The target is peptidase M23 from Microbacteriaceae.

Target sequence: MAPRWRWPVRPPHTITRPFSPPATAYGPGHRGVDIAADPGADVLAPADGTVSFAGVVVDRPVVSIRHADGLVSSVEPVVPTVSAGERVSVGQVIGTVAAAPRHEPDGGVHLGARLHGEYVDPALLLASLRHAVLLPLDP

Starting antibody Fv, with heavy (HC) and light (LC) chains each numbered sequentially: VH: QVQLVQSGAEVKKPGASVKVSCKAFGYTFTKHLIHWVRQAPGQGLEWVGWINPGYNATKYAQKFQGRVTMTRDTSISTAYMELSRLRSDDTAVYYCARGGEKDSRRALLVWGQGTMVTVSS VL: DIQMTQSPSSVSASVGDRVTIACRASQDIYPLLNWYQQRPGKAPQLLIYAADKLQSGVPSRFSGSGSGTDFTLTINSLQPEDFATYYCQQFGTSILTFGGGTKLEIK

Predicted structure:
């Protein structure tokens, strides 16, 4: 039984925007999941690994972690408490939720997952999404 | 060599505010958190909070929320802790501290010399 | 905030003795715990980080163990310089907390 990722936030665990790969190369999509979280809340390593990046990308701070088996996680927006090259344990605080440059959903985090460089649905790694809550989509 | 040098002792009356400084040497100031820890005479260590100087982000112990403000000036590599509405039980030595490198970044390795703050009528 | 309960609050021992100090967290903190030594009038000094990792320059008679909620610091063959106060400190959340301390006194 392969180890699963732990949620990068403390409960409640609410997905506000699901993974949605684009239908076309230029179509709308979502390369991770958005998870509800308040600004200043702890952000946690989803698995053991080594921090591969901790810094600002364009206009938001990002933490990326290289895990076993070709998996890479990324969480944003996260004010880091860790640096690149640092080893982290599952559940370890890696930073705190920053205010996003975009408004709704405010204070949440985006969790990305890449397997051998390709984006995959992080929900499949979290394994405990049996009761995940999704916000209604507007037309 | 990494060093933290704090401002001198302060004597304050109840209700006043105090601002303690912590000047950093020997490393890139914006790459490490600065923690503040206090110790009342004859008592244990009490964590007050931290500042991330690179992002100007802070976190405070719940006990101090609303009374403490942590700031920094990156141009002079100096962190500050301001505690307002002082009470006699705020009398303590206030330390600033920084984590180690790599695996020990989340431990408090480098300590300032401490700043005695006395609150009395 | 996570509460840290440290025991005993004080212990009397002789040079050469083995001493064990316990620390319990109010919730699971994995191995995310540090130990410090503080001599009178001095700033604290890091002994052990991440439950069981010995800081550079610390004698091997110091060791740490534990995970989850229960942690111990062990000092084998006490030396005169080991009579000090010892603190645990968790970093399982972004808000840090210290244990209440254990004063180690000469018998």
């Amino acid at each position: 039984m392969a180890p699963r990722w732990r949620w990068p936030v403390r409960p409640p665990h609410t997905i506000t925007r699901p993974f949605s790969p684009p239908a076309t190369a230029y179509g709308p999509g979502h390369r991770g999941v958005d998870i509800a979280a308040d600004p200043g809340a702890d952000v946690l390593a989803p698995a053991d690994g080594t921090v591969s990046f901790a810094g600002v990308v364009v206009d938001r701070p990002v933490v990326s972690i290289r895990h076993a088996d070709g998996l890479v996680s990324s969480v944003e927006p996260v004010v880091p408490t860790v640096s690149a090259g640092e080893r982290v344990s599952v559940g370890q605080v890696i930073g705190t939720v920053a205010a996003a440059p975009r408004h709704e959903p405010d204070g949440g985090v985006h969790l990305g997952a890449r397997l051998h460089g390709e984006y995959v649905d992080p929900a499949l790694l979290l394994a405990s999404l049996r009761h995940a809550v999704l916000l209604p989509l507007d037309p | 060599q990494v060093q933290l040098v704090q401002s001198g002792a302060e004597v304050k009356k109840p209700g006043a505010s105090v601002k303690v400084s912590c000047k950093a040497f020997g490393y890139t100031f914006t790459k490490h958190l600065i923690h503040w820890v206090r110790q009342a005479p004859g008592q244990g260590l009490e964590w007050v909070g931290w500042i991330n100087p690179g992002y100007n982000a802070t976190k405070y112990a719940q006990k101090f929320q609303g009374r403490v403000t942590m700031t920094r000036d990156t141009s002079i590599s100096t962190a500050y802790m301001e505690l307002s509405r002082l009470r006699s039980d705020d009398t303590a030595v206030y330390y600033c501290a920084r984590g180690g490198e790599k695996d020990s970044r989340r431990a408090l390795l480098v300590w300032g010399q401490g700043t005695m703050v006395t609150v009395s009528s | 905030d996570i509460q840290m309960t440290q025991s005993p609050s004080s212990v009397s021992a002789s040079v050469g003795d083995r001493v064990t100090i316990a620390c319990r967290a109010s919730q699971d903190i994995y191995p995310l715990l540090n130990w410090y030594q503080q001599r009178p009038g001095k700033a604290p000094q890091l002994l052990i980080y991440a439950a069981d990792k010995l800081q550079s320059g610390v004698p091997s008679r110091f060791s740490g163990s534990g995970s989850g909620t229960d942690f111990t610091l062990t000092i084998n063959s006490l030396q005169p310089e080991d009579f000090a106060t010892y603190y645990c400190q968790q970093f399982g959340t972004s808000i840090l907390t210290f244990g209440g301390g254990t004063k180690l006194e000469i018998k």

All structures and binding outcomes described here are computational predictions, and none comes from an assay.

The first design carries HC K59N, which is expected to weaken the complex greatly relative to the starting antibody. In CDR-H2, K59 hydrogen-bonds to the backbone of target G40. Asparagine is shorter and uncharged and may fail to span that distance, although the variant cannot be placed reliably on the target.

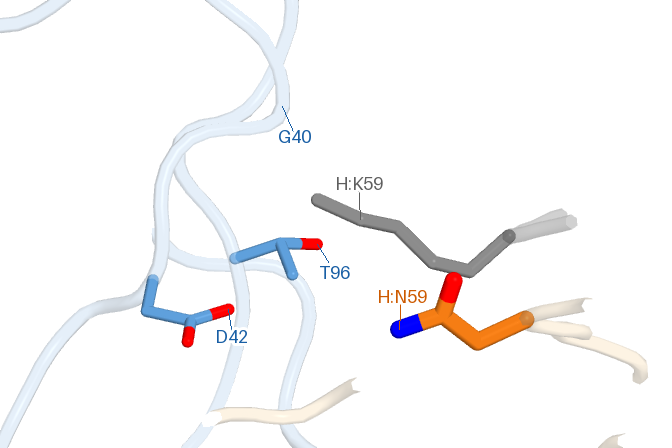
HC K59N beside target G40, D42 and T96, with the old side chain gray, the new one orange and target residues blue. The close-ups each come from a single predicted structure, whose polar contacts are dashed; the text follows the consensus of the predictions, so the two can differ.

The HC R106Y variant is predicted to be a far worse binder than the start. R106, in CDR-H3, donates a hydrogen bond to the backbone of target V93. With tyrosine no dependable binding mode emerges, perhaps because a rigid ring cannot follow the path of a flexible, basic side chain.

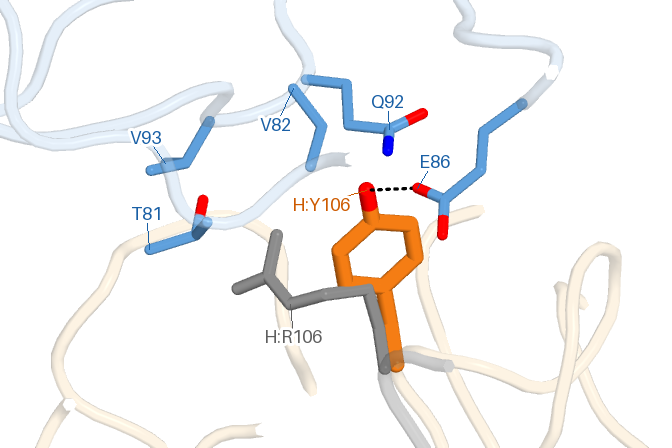
HC R106Y with target T81, V82, E86, Q92 and V93.

For LC S94F, the model expects binding to fall sharply. This CDR-L3 serine hydrogen-bonds to target D42 through both its backbone and its hydroxyl. The variant's placement is uncertain, but phenylalanine lacks the hydroxyl and would plausibly crowd the carboxylate with a nonpolar ring.

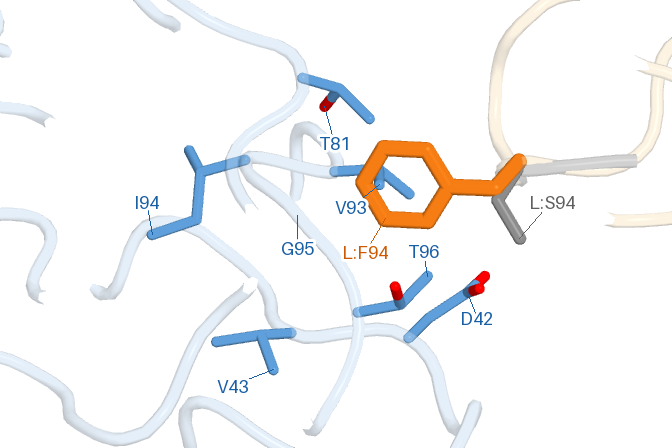
LC S94F laid onto the earlier design's pose, near target D42, V43 and V93 to T96.

With LC T93V, predicted binding goes down steeply. T93 of CDR-L3 only grazes target R10, D42 and V93, and the valine variant gives no trustworthy complex. Such slight contacts do not explain the loss, though the similar shapes of the two residues suggest that the hydroxyl matters.

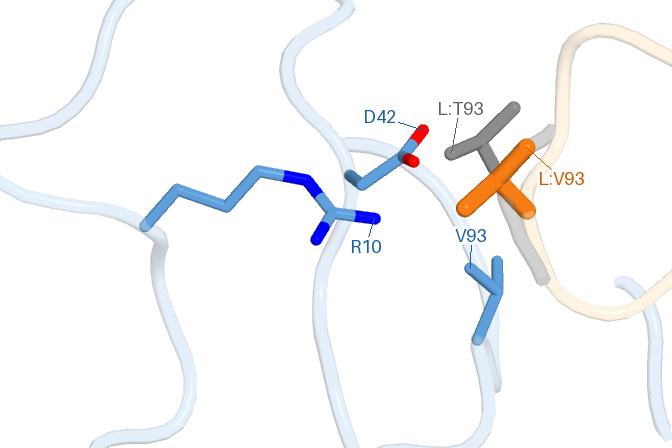
LC T93V with target R10, D42 and V93.

Our model estimates that HC K59N together with LC T93R greatly diminishes binding. The pair replaces the lysine that bonds to target G40 and the threonine near target R10, leaving the binding geometry unresolved. Since K59N alone is already very unfavorable, the arginine's effect cannot be separated.

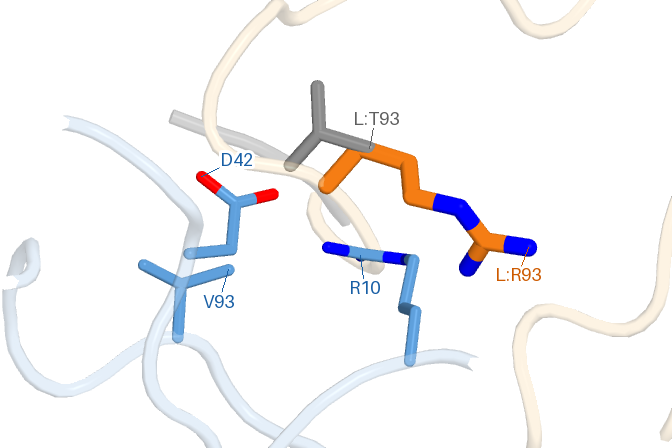
LC T93R with target R10, D42 and V93.

The LC Y30W variant's modelled engagement with the target likely fades. In the starting antibody, Y30 of CDR-L1 rests against target G91. Tryptophan is bulkier and lacks the phenolic hydroxyl, and either difference could matter, but its position is too uncertain to tell.

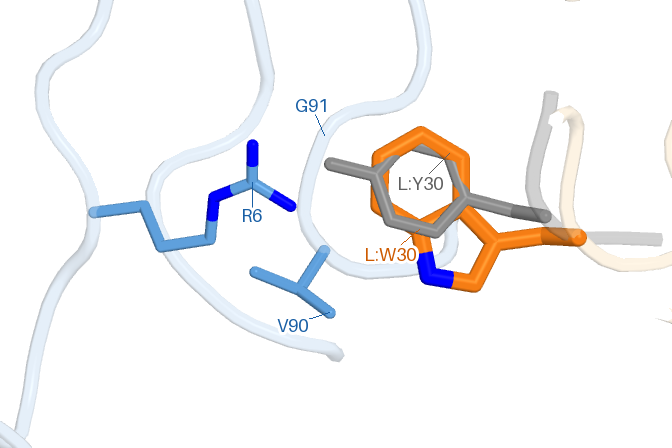
LC Y30W with target R6, V90 and G91.

Combining HC R106T with LC S94Y is expected to weaken the complex severely. Both side chains that hydrogen-bond to target V93 and D42 are replaced, and no convincing arrangement results. Threonine may be too short and tyrosine too large, but neither can be blamed individually.

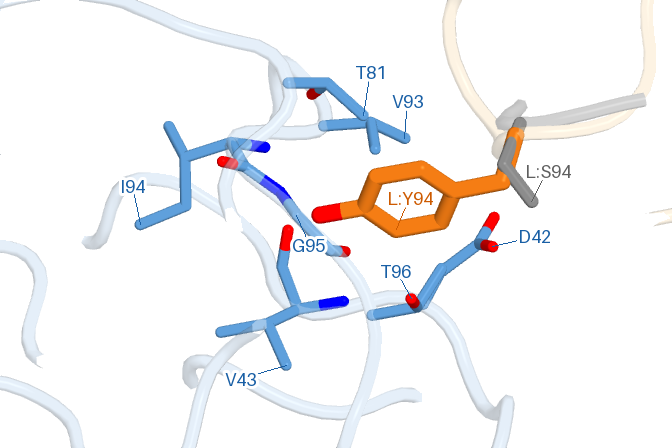
LC S94Y laid onto the earlier design's pose, near target D42, V43 and V93 to T96.

The LC G92A variant is predicted to be a worse binder than the start, which remains the best design so far. The backbone of G92, in CDR-L3, hydrogen-bonds to target R10. Alanine could in principle keep that bond, and without a reliable structure for the variant the loss is unexplained.

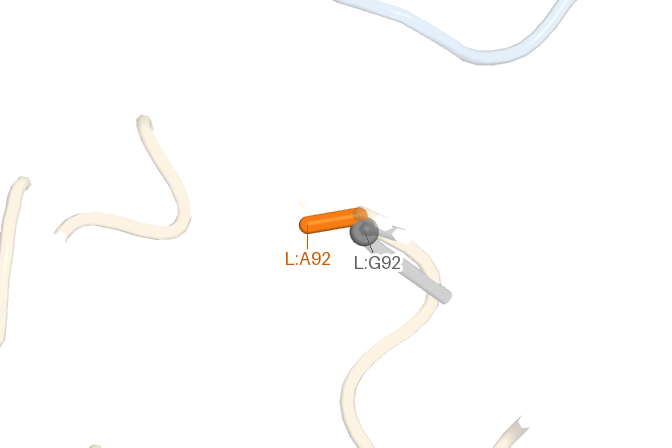
LC G92A, with no target residue close enough to be drawn.

For LC L32F, the model expects binding to rise substantially. Leucine at this CDR-L1 position contacts target Q92, whereas phenylalanine lies across S89, G91 and Q92. The broad ring appears to cover this target loop more fully, outweighing the loss of a salt bridge between HC D103 and target R87. The change is carried forward.

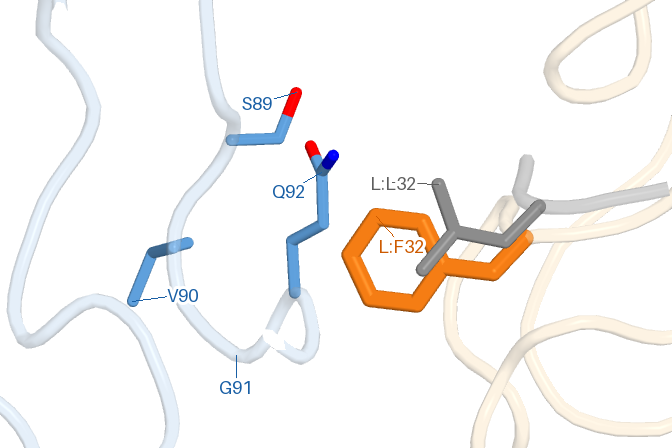
LC L32F with target S89, V90, G91 and Q92.

With LC F32Y, computed binding goes down relative to the phenylalanine design. Tyrosine still lies against target S89 and Q92 and adds hydrogen bonds to the backbone of S89 and V90, but loses the packing on G91. The new bonds may not repay that loss and the cost of stripping water from the hydroxyl, so F32 stays.

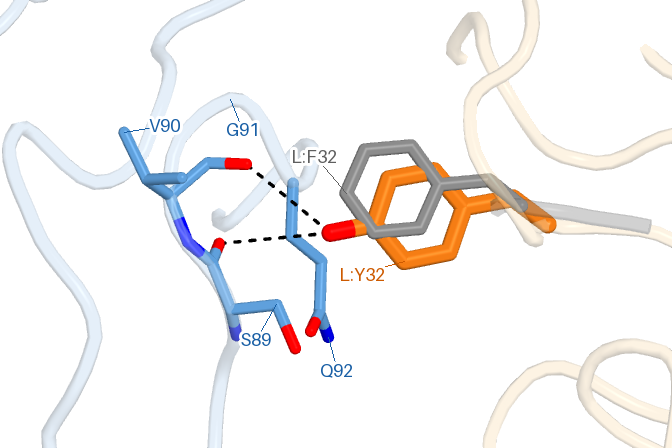
LC F32Y with target S89, V90, G91 and Q92.

Our model estimates that HC R106K boosts binding. Lysine preserves the hydrogen bond to the backbone of target V93, and it also packs against and hydrogen-bonds to target T81. Its slimmer tip seems to fit here better than that of arginine while keeping the charge and flexibility that tyrosine lacks. K106 joins LC F32 in the best design so far.

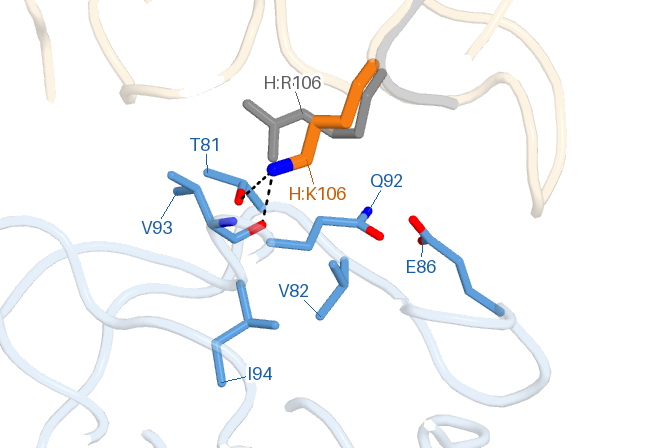
HC R106K among target T81, V82, E86, Q92, V93 and I94.

With LC G92Y and LC T93S together, modelled engagement with the target likely intensifies. Y92 retains the backbone hydrogen bond to target R10 and adds a side-chain bond and packing against the same arginine, a common partner for aromatic rings. S93, like threonine, merely brushes target R10, D42 and V93. The new contacts belong to the tyrosine, but this design alone cannot apportion the gain. Both changes are kept.

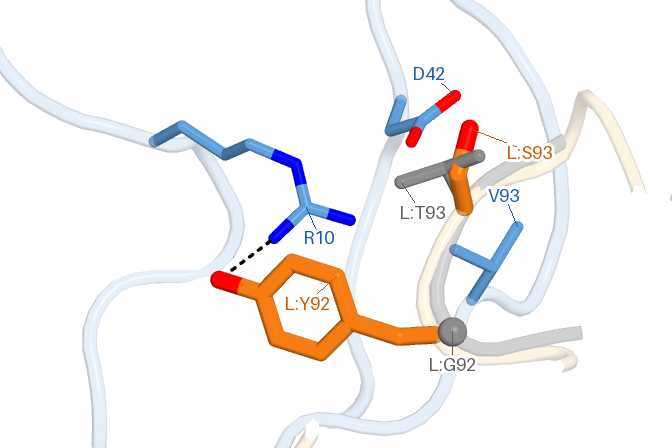
LC G92Y and T93S with target R10, D42 and V93.

HC L33Q is expected to weaken this improved complex. Either residue at this CDR-H1 position contacts target T81, but with glutamine the antibody shifts. HC W50 moves from target T81 to T96, HC K59 gains a salt bridge with target D42, and HC K102 bonds to the backbone of target A84. Meanwhile, HC K31 loses its backbone bond to target S83, and HC Y55 leaves target V56. The nonpolar leucine, which is retained, probably seats the heavy chain better.

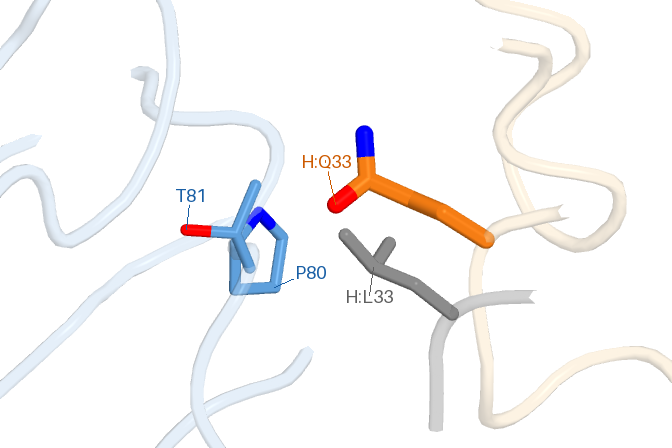
HC L33Q with target P80 and T81.

The HC Y55F variant is predicted to be about as good a binder as the best design so far. Y55, in CDR-H2, sits on a nonpolar patch formed by target V56, P61, V79 and P80. Phenylalanine keeps these contacts and adds target G55, suggesting that the ring matters and the hydroxyl is dispensable. The change is not adopted.

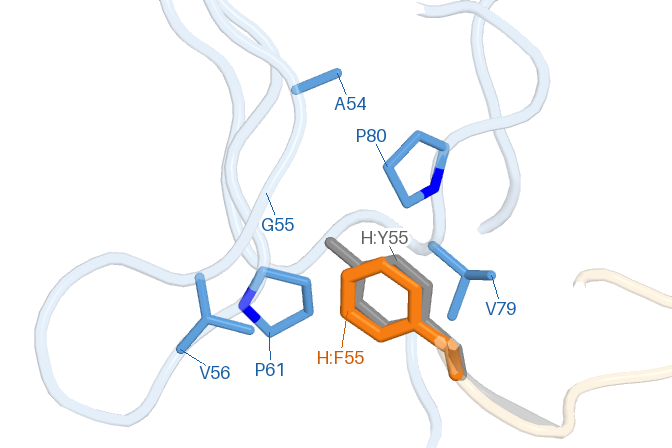
HC Y55F with target G55, V56, P61, V79 and P80.

For HC Y55F combined with LC S93T, the model expects binding to hold roughly level. Phenylalanine again covers the patch, here gaining target G55 and losing V79, while threonine remains as peripheral as serine. Neither change is kept. Because Y55F alone is about neutral, serine and threonine appear interchangeable at LC 93, which points to LC Y92 as the source of the earlier joint gain.

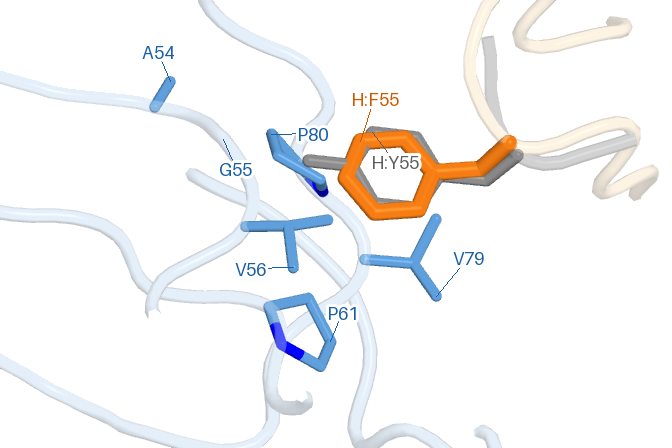
HC Y55F in the paired design, with target G55, V56, P61, V79 and P80.

With HC R105L, predicted binding goes down. In the best design so far, this CDR-H3 arginine hydrogen-bonds to target S89 while lying near the like charge of target R87. Leucine removes that repulsion and settles against target T81, but gives up the bond. The polar contact may be worth more than the relief, and R105 stays.

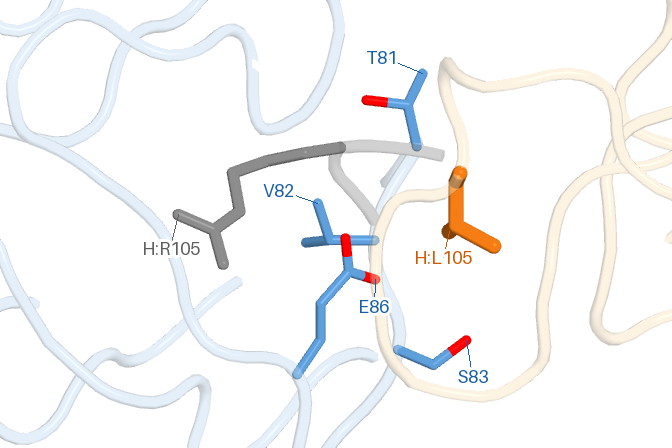
HC R105L, with the old binder laid onto the new pose, near target T81, V82, S83 and E86.

The best design overall carries HC R106K and LC L32F, G92Y and T93S. It is predicted to bind far better than the start, and its interface is modelled with confidence.

Its sequence is: VH: QVQLVQSGAEVKKPGASVKVSCKAFGYTFTKHLIHWVRQAPGQGLEWVGWINPGYNATKYAQKFQGRVTMTRDTSISTAYMELSRLRSDDTAVYYCARGGEKDSRKALLVWGQGTMVTVSS VL: DIQMTQSPSSVSASVGDRVTIACRASQDIYPFLNWYQQRPGKAPQLLIYAADKLQSGVPSRFSGSGSGTDFTLTINSLQPEDFATYYCQQFYSSILTFGGGTKLEIK

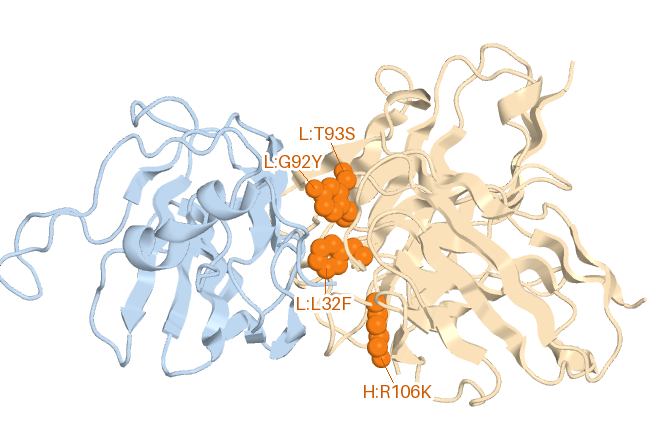
The whole final complex, with the target pale blue, the binder pale orange and side chains that differ from the start as orange spheres.

Against this target, the predictions favor aromatic rings at three sites: phenylalanine at LC 32 over the target's S89 to Q92 loop, tyrosine at LC 92 against target R10, and either residue at HC 55 on the patch around target V56 and P80. They also prefer tyrosine to tryptophan at LC 30, which meets target R6 in the final complex, and leucine to glutamine at HC 33 beside target T81.

The favored polar residues appear to be matched to the reach required: lysine at HC 59 and HC 106, arginine at HC 105, serine at LC 94 for target D42, and serine or threonine at LC 93. The predictions argue against bulky rings at LC 94 or HC 106, shortening HC 59 to asparagine, and removing the hydroxyl at LC 93. They also caution against judging a change by one attractive feature, since both the added hydrogen bonds of LC Y32 and the removal of a like charge by HC L105 come with weaker computed binding.